# Reading a minibinder's interface with a bacterial nucleotidyltransferase domain

The surface this binder covers has a hydrophobic patch on one helix, a cluster of acidic side chains in the middle, and a loop and helix on the far side that offer histidine, methionine and isoleucine. It belongs to the target, a bacterial polymerase beta nucleotidyltransferase domain-containing protein.

Target sequence: MRLEEVKAKITPVLQQSGVEYAGVFGSLARGQDRPDSDVDLLVRFQELPGLFGYIRLERRLSEVLGKKVDLATEESLHPMIKGNVLSELKPVYEK

The binder has 88 residues and three helices, with the first making most of the contacts.

Starting sequence: SAEEEFKNANHDALEFALRKLLYTARRYGEGLGPILSPRATRRVVRSLRRKSRALIARIRRLLRGDRRLLDEREVMEIVAEAQRIIQQ

The two are predicted to dock like this:
């Protein structure tokens, strides 16, 4: 899946969701994704959702991409991997 | 109905917590990116699996049961605990 396709499909969803930034990481960011790969997406919220808002957003992003989305925030990352995730981040949405 | 939506939401939150626990353990075992050392990865994966074993079993038991009996307070506590385990 190409990053331009990701940008186009997620932008309408993120504009309505209190998200100020989104970036891909993992296999998609490295250009190593397979057809069955999950999409690893890091978001920064301007306004924090509740748990349900977060789950709904992740599900909605999965629907529009036609792939499973693993939605993360910087705070949800294990400390040992955070630096690596941030260093490979490819922006796909900025408010 | 609204009652069905709330019961489905509790079930969805449990599935979310289970997936995060299982996915995080698998992802760390496979190495997110090329940069975690194999030793550091094994240590994190072993610790995560140990810490999460009882919670995973509890979530699976709840998911096998009647979702109409799921208690929202308990579900939210489980999700919070799952997040704490993932972050150490």
């Amino acid at each position: 899946m190409r990053l331009e396709e990701v940008k186009a499909k997620i932008t309408p969803v993120l504009q309505q969701s209190g998200v100020e930034y989104a970036g891909v990481f993992g296999s998609l960011a490295r250009g190593q994704d397979r057809p069955d790969s999950d999409v690893d997406l890091l978001v920064r919220f301007q306004e924090l959702p509740g748990l349900f808002g977060y789950i709904r957003l992740e599900r909605r992003l999965s629907e529009v991409l036609g792939k499973k989305v693993d939605l993360a925030t910087e705070e949800s990352l294990h400390p040992m991997i955070k630096g690596n995730v941030l260093s490979e981040l490819k922006p796909v949405y900025e408010k | 109905s609204a009652e069905e939506e709330f019961k489905n939401a509790n079930h969805d939150a449990l599935e979310f917590a289970l997936r995060k626990l299982l996915y995080t353990a698998r992802r760390y075992g496979e190495g997110l990116g090329p940069i975690l050392s194999p030793r550091a990865t094994r240590r994190v994966v072993r610790s995560l699996r140990r810490k999460s074993r009882a919670l995973i079993a509890r979530i699976r038991r709840l998911l096998r049961g009647d979702r109409r009996l799921l208690d929202e307070r308990e579900v939210m506590e489980i999700v919070a605990e799952a997040q704490r385990i993932i972050q150490q």

All structures and binding changes here come from computation, not experiment. Each mutant is built on and compared with the baseline, the best design up to that point.

## Along the first helix

The first mutant combines Asn10Leu, Gly31Tyr and Val44Ala, and is predicted to strengthen binding greatly. Binder Gly31 has no lasting contact, whereas tyrosine lies against target Phe25, Ile81, Asn84, Val85 and Glu88, hydrogen bonding to Glu88 and the Gly26 backbone. Binder position 10 only grazes target Phe52 either way, and position 44 lets go of target His78 and Met80. The tyrosine is a plausible contributor, but no mutant isolates it. All three substitutions enter the baseline.

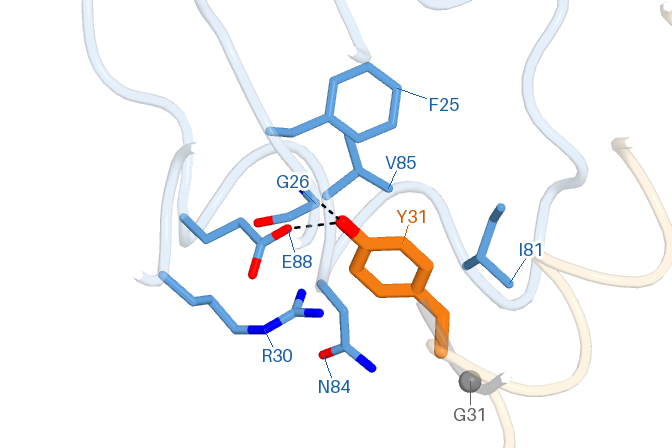
Gly31Tyr, with the old binder laid onto the new pose, shows the old residue in gray, the new in orange and target residues, including Phe25, Ile81 and Glu88, in blue. These views use one predicted model apiece and draw its polar contacts as dashes; the text counts only contacts that most of the models share.

Arg26Val is expected to make little difference. The arginine forms salt bridges with target Asp40 and Asp70, and valine offers nothing in their place. Other basic residues on the helix may make those bridges redundant. The baseline keeps Arg26.

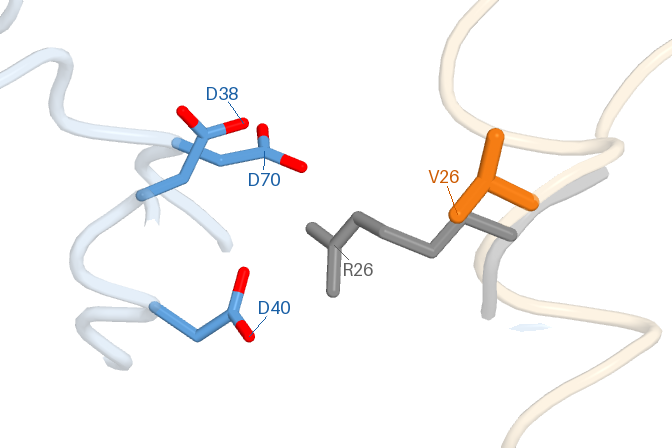
Arg26Val beside target Asp38, Asp40 and Asp70.

For Asp12Val, Ala13Lys and Tyr28Ala together, the predicted effect is strongly negative. In the baseline, Asp12 pairs with target Arg59, Ala13 skims target Phe52 and Ile55, and Tyr28 rests on target His78. The mutant cannot be placed reliably, so its contacts are unknown. A lost salt bridge, a charge beside a hydrophobic patch and reduced packing could each contribute, and none of the substitutions is kept.

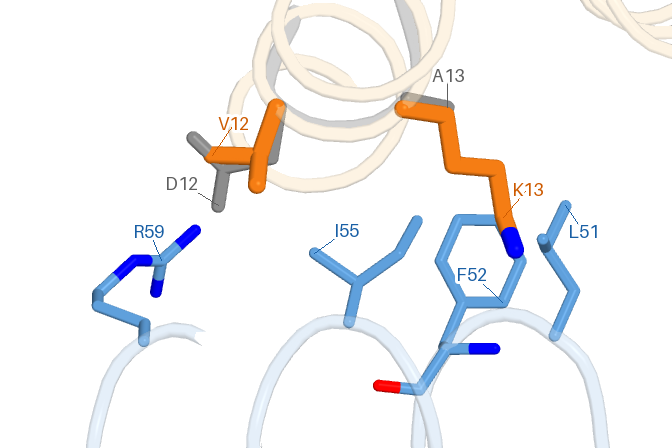
Asp12Val and Ala13Lys, laid onto the earlier design's pose, near target Phe52, Ile55 and Arg59.

## The aspartate cluster

Tyr23Lys is predicted to improve binding by a wide margin. The tyrosine only brushes target Asp38, Lys68 and Asp70, while lysine forms salt bridges with Asp38 and Asp40 and lies against Asp70. A flexible, positive side chain appears to suit this acidic surface much better than a neutral ring. Lys23 joins the baseline.

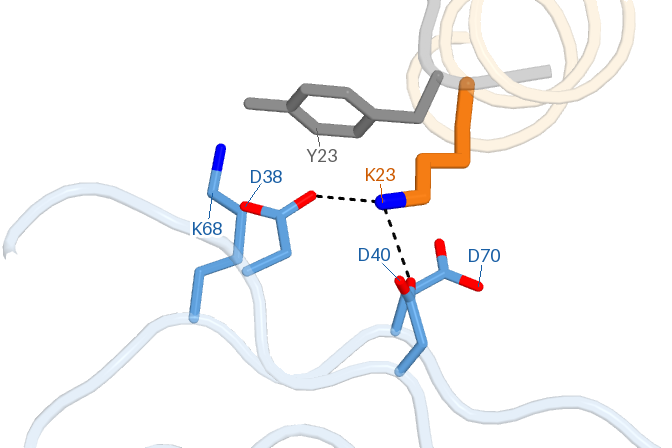
Tyr23Lys among target Asp38, Asp40, Lys68 and Asp70.

Lys23Arg is expected to hurt. Arginine keeps the charge, but bridges target Asp40 and Asp70 instead of Asp38 and Asp40. Placement of the charge seems to matter, perhaps because binder Lys20 and Arg27 already serve target Asp70. Lysine stays.

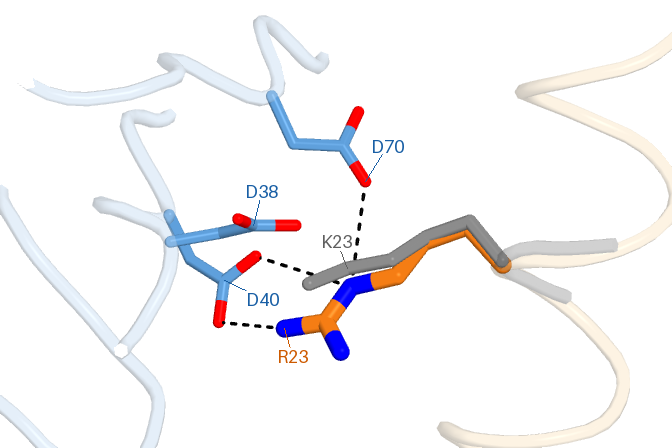
Lys23Arg with target Asp38, Asp40 and Asp70.

## The interface center and its surroundings

On the binder's third helix, Gln87Asn leaves predicted binding about the same. The shorter amide loses a hydrogen bond to the backbone of target Glu75 and only skims that stretch, suggesting that this peripheral bond is worth little. The baseline is unchanged.

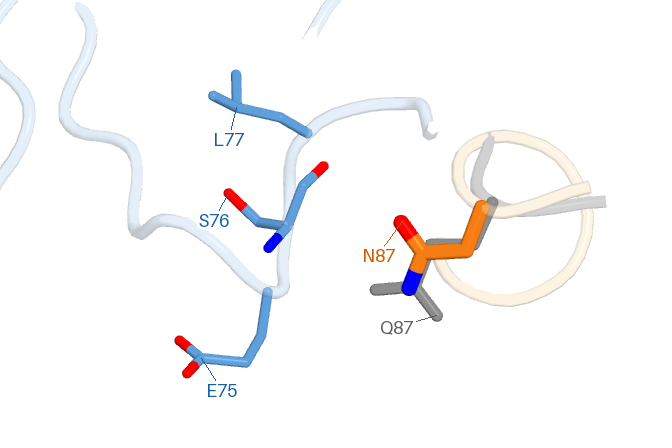
Gln87Asn near target Glu75, Ser76 and Leu77.

Combining Lys20Leu, Leu36Glu and Met76Asp is predicted to impair binding severely. Binder Lys20 bridges target Glu58 and Asp70 and hydrogen bonds to the Leu71 backbone, while binder Leu36 and Met76 touch target Met80 and Leu51, respectively. All of these contacts disappear, as do the salt bridges of binder Lys23. Removing a matched charge and putting acids against hydrophobic partners both look costly, though their shares cannot be separated. The mutant is set aside.

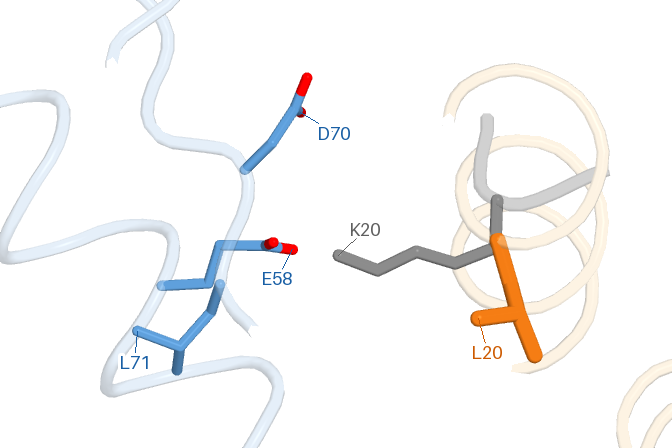
Lys20Leu facing target Glu58, Asp70 and Leu71.

The predicted effect of Leu69Arg is neutral. Neither side chain engages the target from this binder loop, and leucine remains.

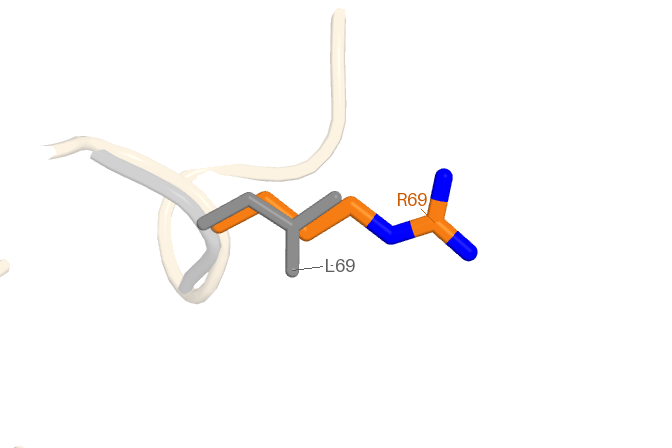
Leu69Arg, with no target residue close enough to draw.

Lys23Gln is predicted to weaken binding sharply. Glutamine still lies against target Asp70, but a hydrogen bond to Asp38 replaces the salt bridges to Asp38 and Asp40. Binder Arg26 picks up bridges to target Asp40 and Asp70, apparently without compensating. Taken with the tyrosine and arginine results, this suggests that position 23 needs a positive charge, best delivered by the baseline's lysine.

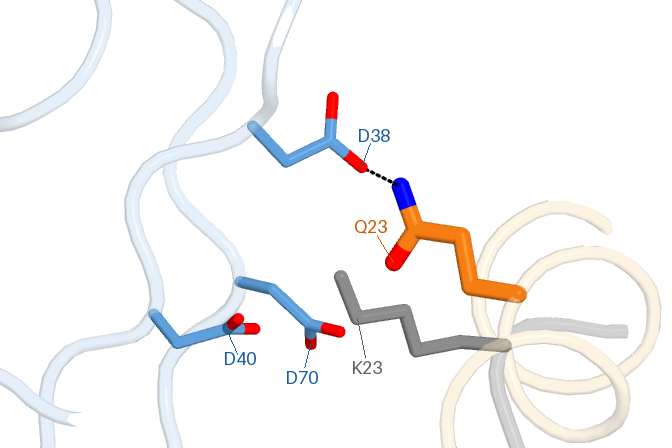
Lys23Gln beside target Asp38, Asp40 and Asp70.

## The two packing surfaces

Tyr28Leu is expected to help. Both side chains rest on target His78, but with leucine present, binder Thr24 also reaches that histidine and binder Gln87 gains a hydrogen bond to the backbone of target Leu77. A few contacts elsewhere are lost. The smaller side chain may let the binder settle more comfortably against this loop, and Leu28 is carried forward.

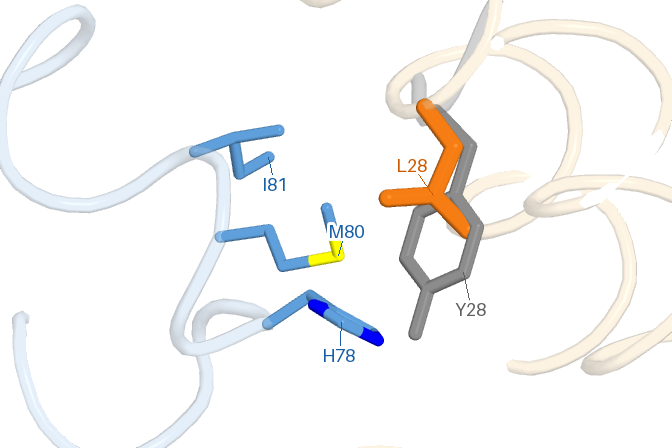
Tyr28Leu near target His78, Met80 and Ile81.

With Leu32Trp, the predicted effect is negative. Leucine's packing against target Met80 gives way to a hydrogen bond with that residue's backbone, and binder Tyr31 and Gln87 lose their bonds to target Gly26 and Leu77, respectively. The bulky ring may nudge the binder out of position, so the baseline retains leucine.

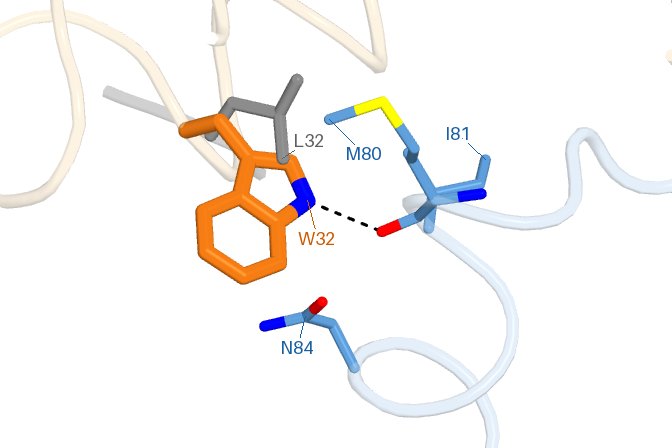
Leu32Trp with target Met80, Ile81 and Asn84.

A mutant carrying Phe16Ser, Ile86Val and Gln88Phe is expected to hurt badly. Binder Phe16 covers target Leu51, Tyr54 and Ile55, whereas serine only hydrogen bonds to Glu58. Binder position 86 stays in marginal contact, and Phe88 gains packing on target His78. Uncovering the hydrophobic patch is a reasonable explanation, although the substitutions are not tested separately. None is adopted.

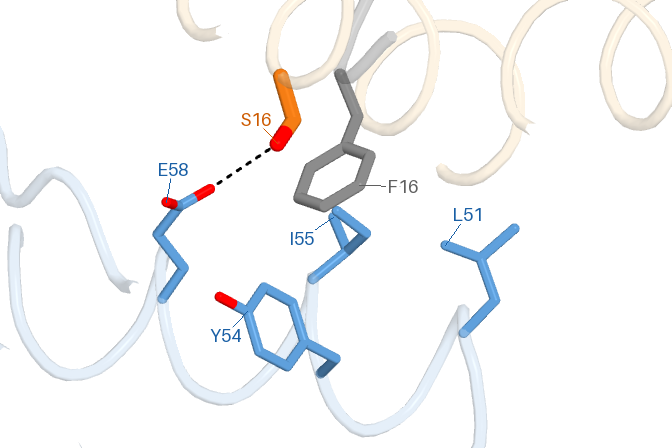
Phe16Ser opposite target Leu51, Tyr54, Ile55 and Glu58.

## The rim and beyond

Ile35Arg has no appreciable predicted effect. Isoleucine just grazes target Asn84, while arginine hydrogen bonds to it and to the Met80 backbone. Such exposed bonds may gain little over bonds to water, and the baseline keeps isoleucine.

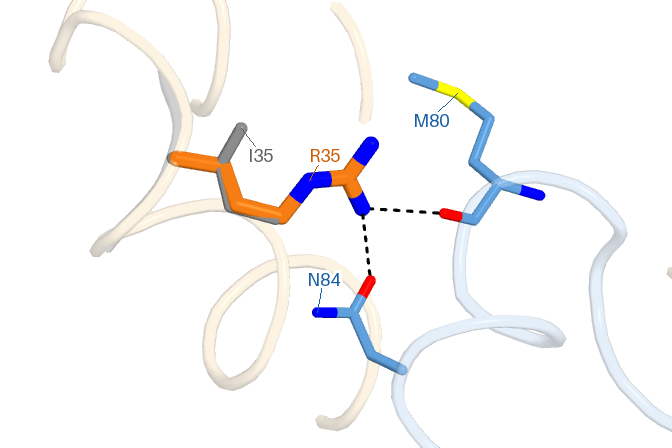
Ile35Arg beside target Met80 and Asn84.

In the binder's second helix, Leu48Phe is expected neither to help nor to hurt. Phenylalanine reaches target His78, which leucine does not, but binder Gln87 loses its bond to target Leu77. The changes may offset each other, and the substitution is not kept.

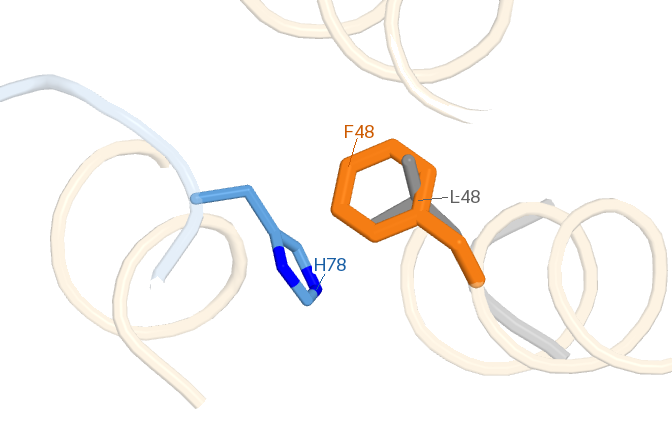
Leu48Phe near target His78.

Ala44Val, which restores the starting residue, leaves predicted binding essentially level. Valine regains a contact with target Met80 that alanine lacks. Its lack of effect suggests that Val44Ala contributes little to the first mutant's gain. Alanine stays.

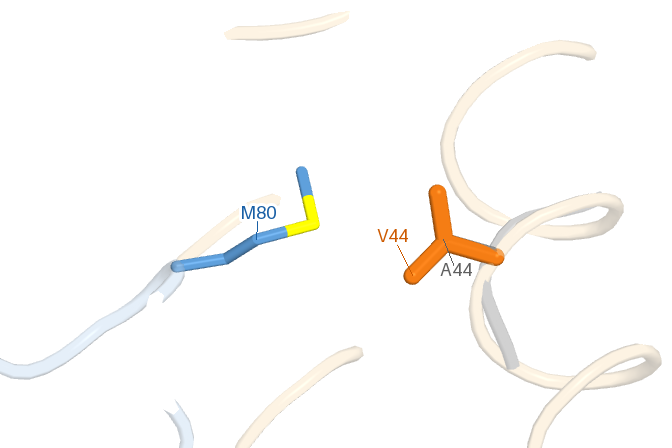
Ala44Val next to target Met80.

For Ala2Pro, the predicted effect is negligible. Neither residue holds a target contact, and proline is generally tolerated at the very start of a helix. The baseline stands.

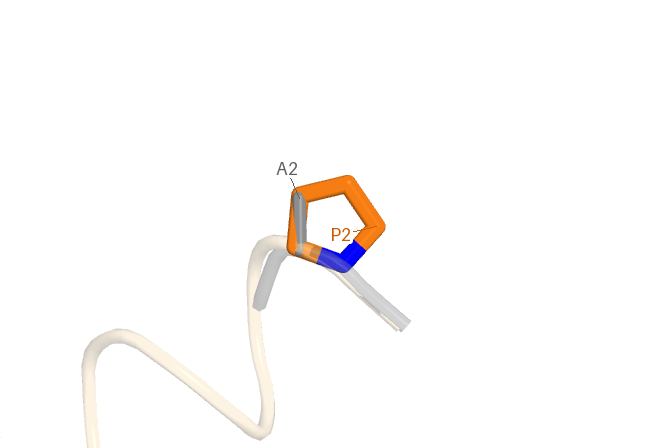
Ala2Pro, with no target residue near enough to show.

Ile86Tyr is predicted to impair binding. Both side chains only skim target Ser76, Leu77 and His78, while binder Gln87 trades its bond to target Leu77 for packing on Glu75 and Ser76. Neutral mutants lose that bond too, so the contacts do not clearly explain the result. Isoleucine is retained.

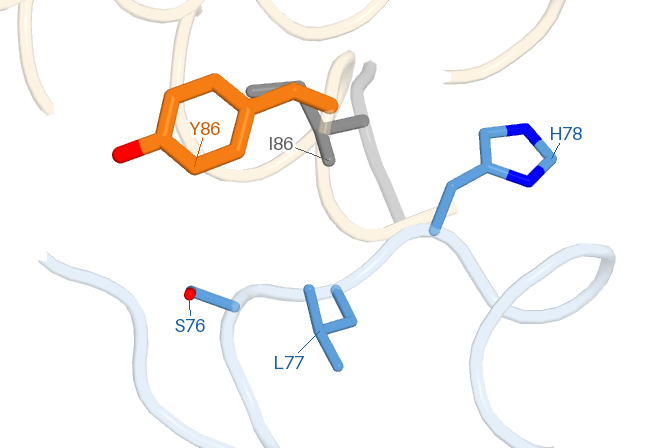
Ile86Tyr alongside target Ser76, Leu77 and His78.

## The whole interface

The best design overall carries Asn10Leu, Tyr23Lys, Tyr28Leu, Gly31Tyr and Val44Ala, and is predicted to bind far better than the start.

Final sequence: SAEEEFKNALHDALEFALRKLLKTARRLGEYLGPILSPRATRRAVRSLRRKSRALIARIRRLLRGDRRLLDEREVMEIVAEAQRIIQQ

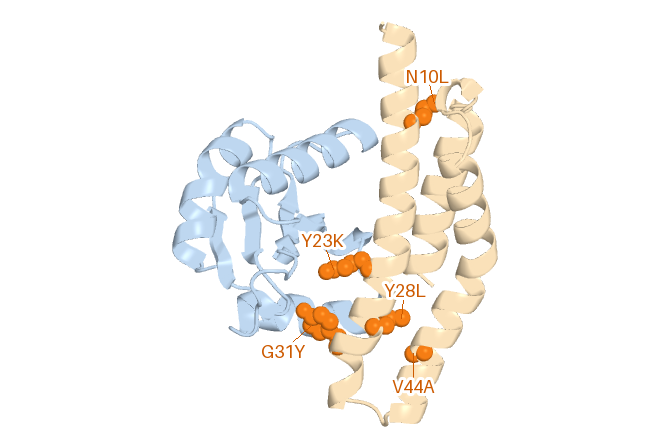
The final complex, with the target in pale blue, the binder in pale orange and side chains that differ from the start as orange spheres.

The predictions favor a first helix that matches each part of the target's surface. The clearest preference is for lysine at binder position 23, facing target Asp38 and Asp40, with binder Lys20 and Arg27 adding positive charge nearby. Leucine is favored over the aromatic residues tried at binder positions 28 and 32, against target His78 and Met80. Combined substitutions give less direct support for binder Phe16 on the hydrophobic patch, Tyr31 against target Ile81 through Glu88, and the salt bridges of binder Asp12 and Lys20.

The predictions disfavor a neutral residue at binder position 23 and large rings at 32 or 86, as well as combinations that strip hydrophobic contacts or put charges against nonpolar partners. Extra contacts at the rim are expected to add little.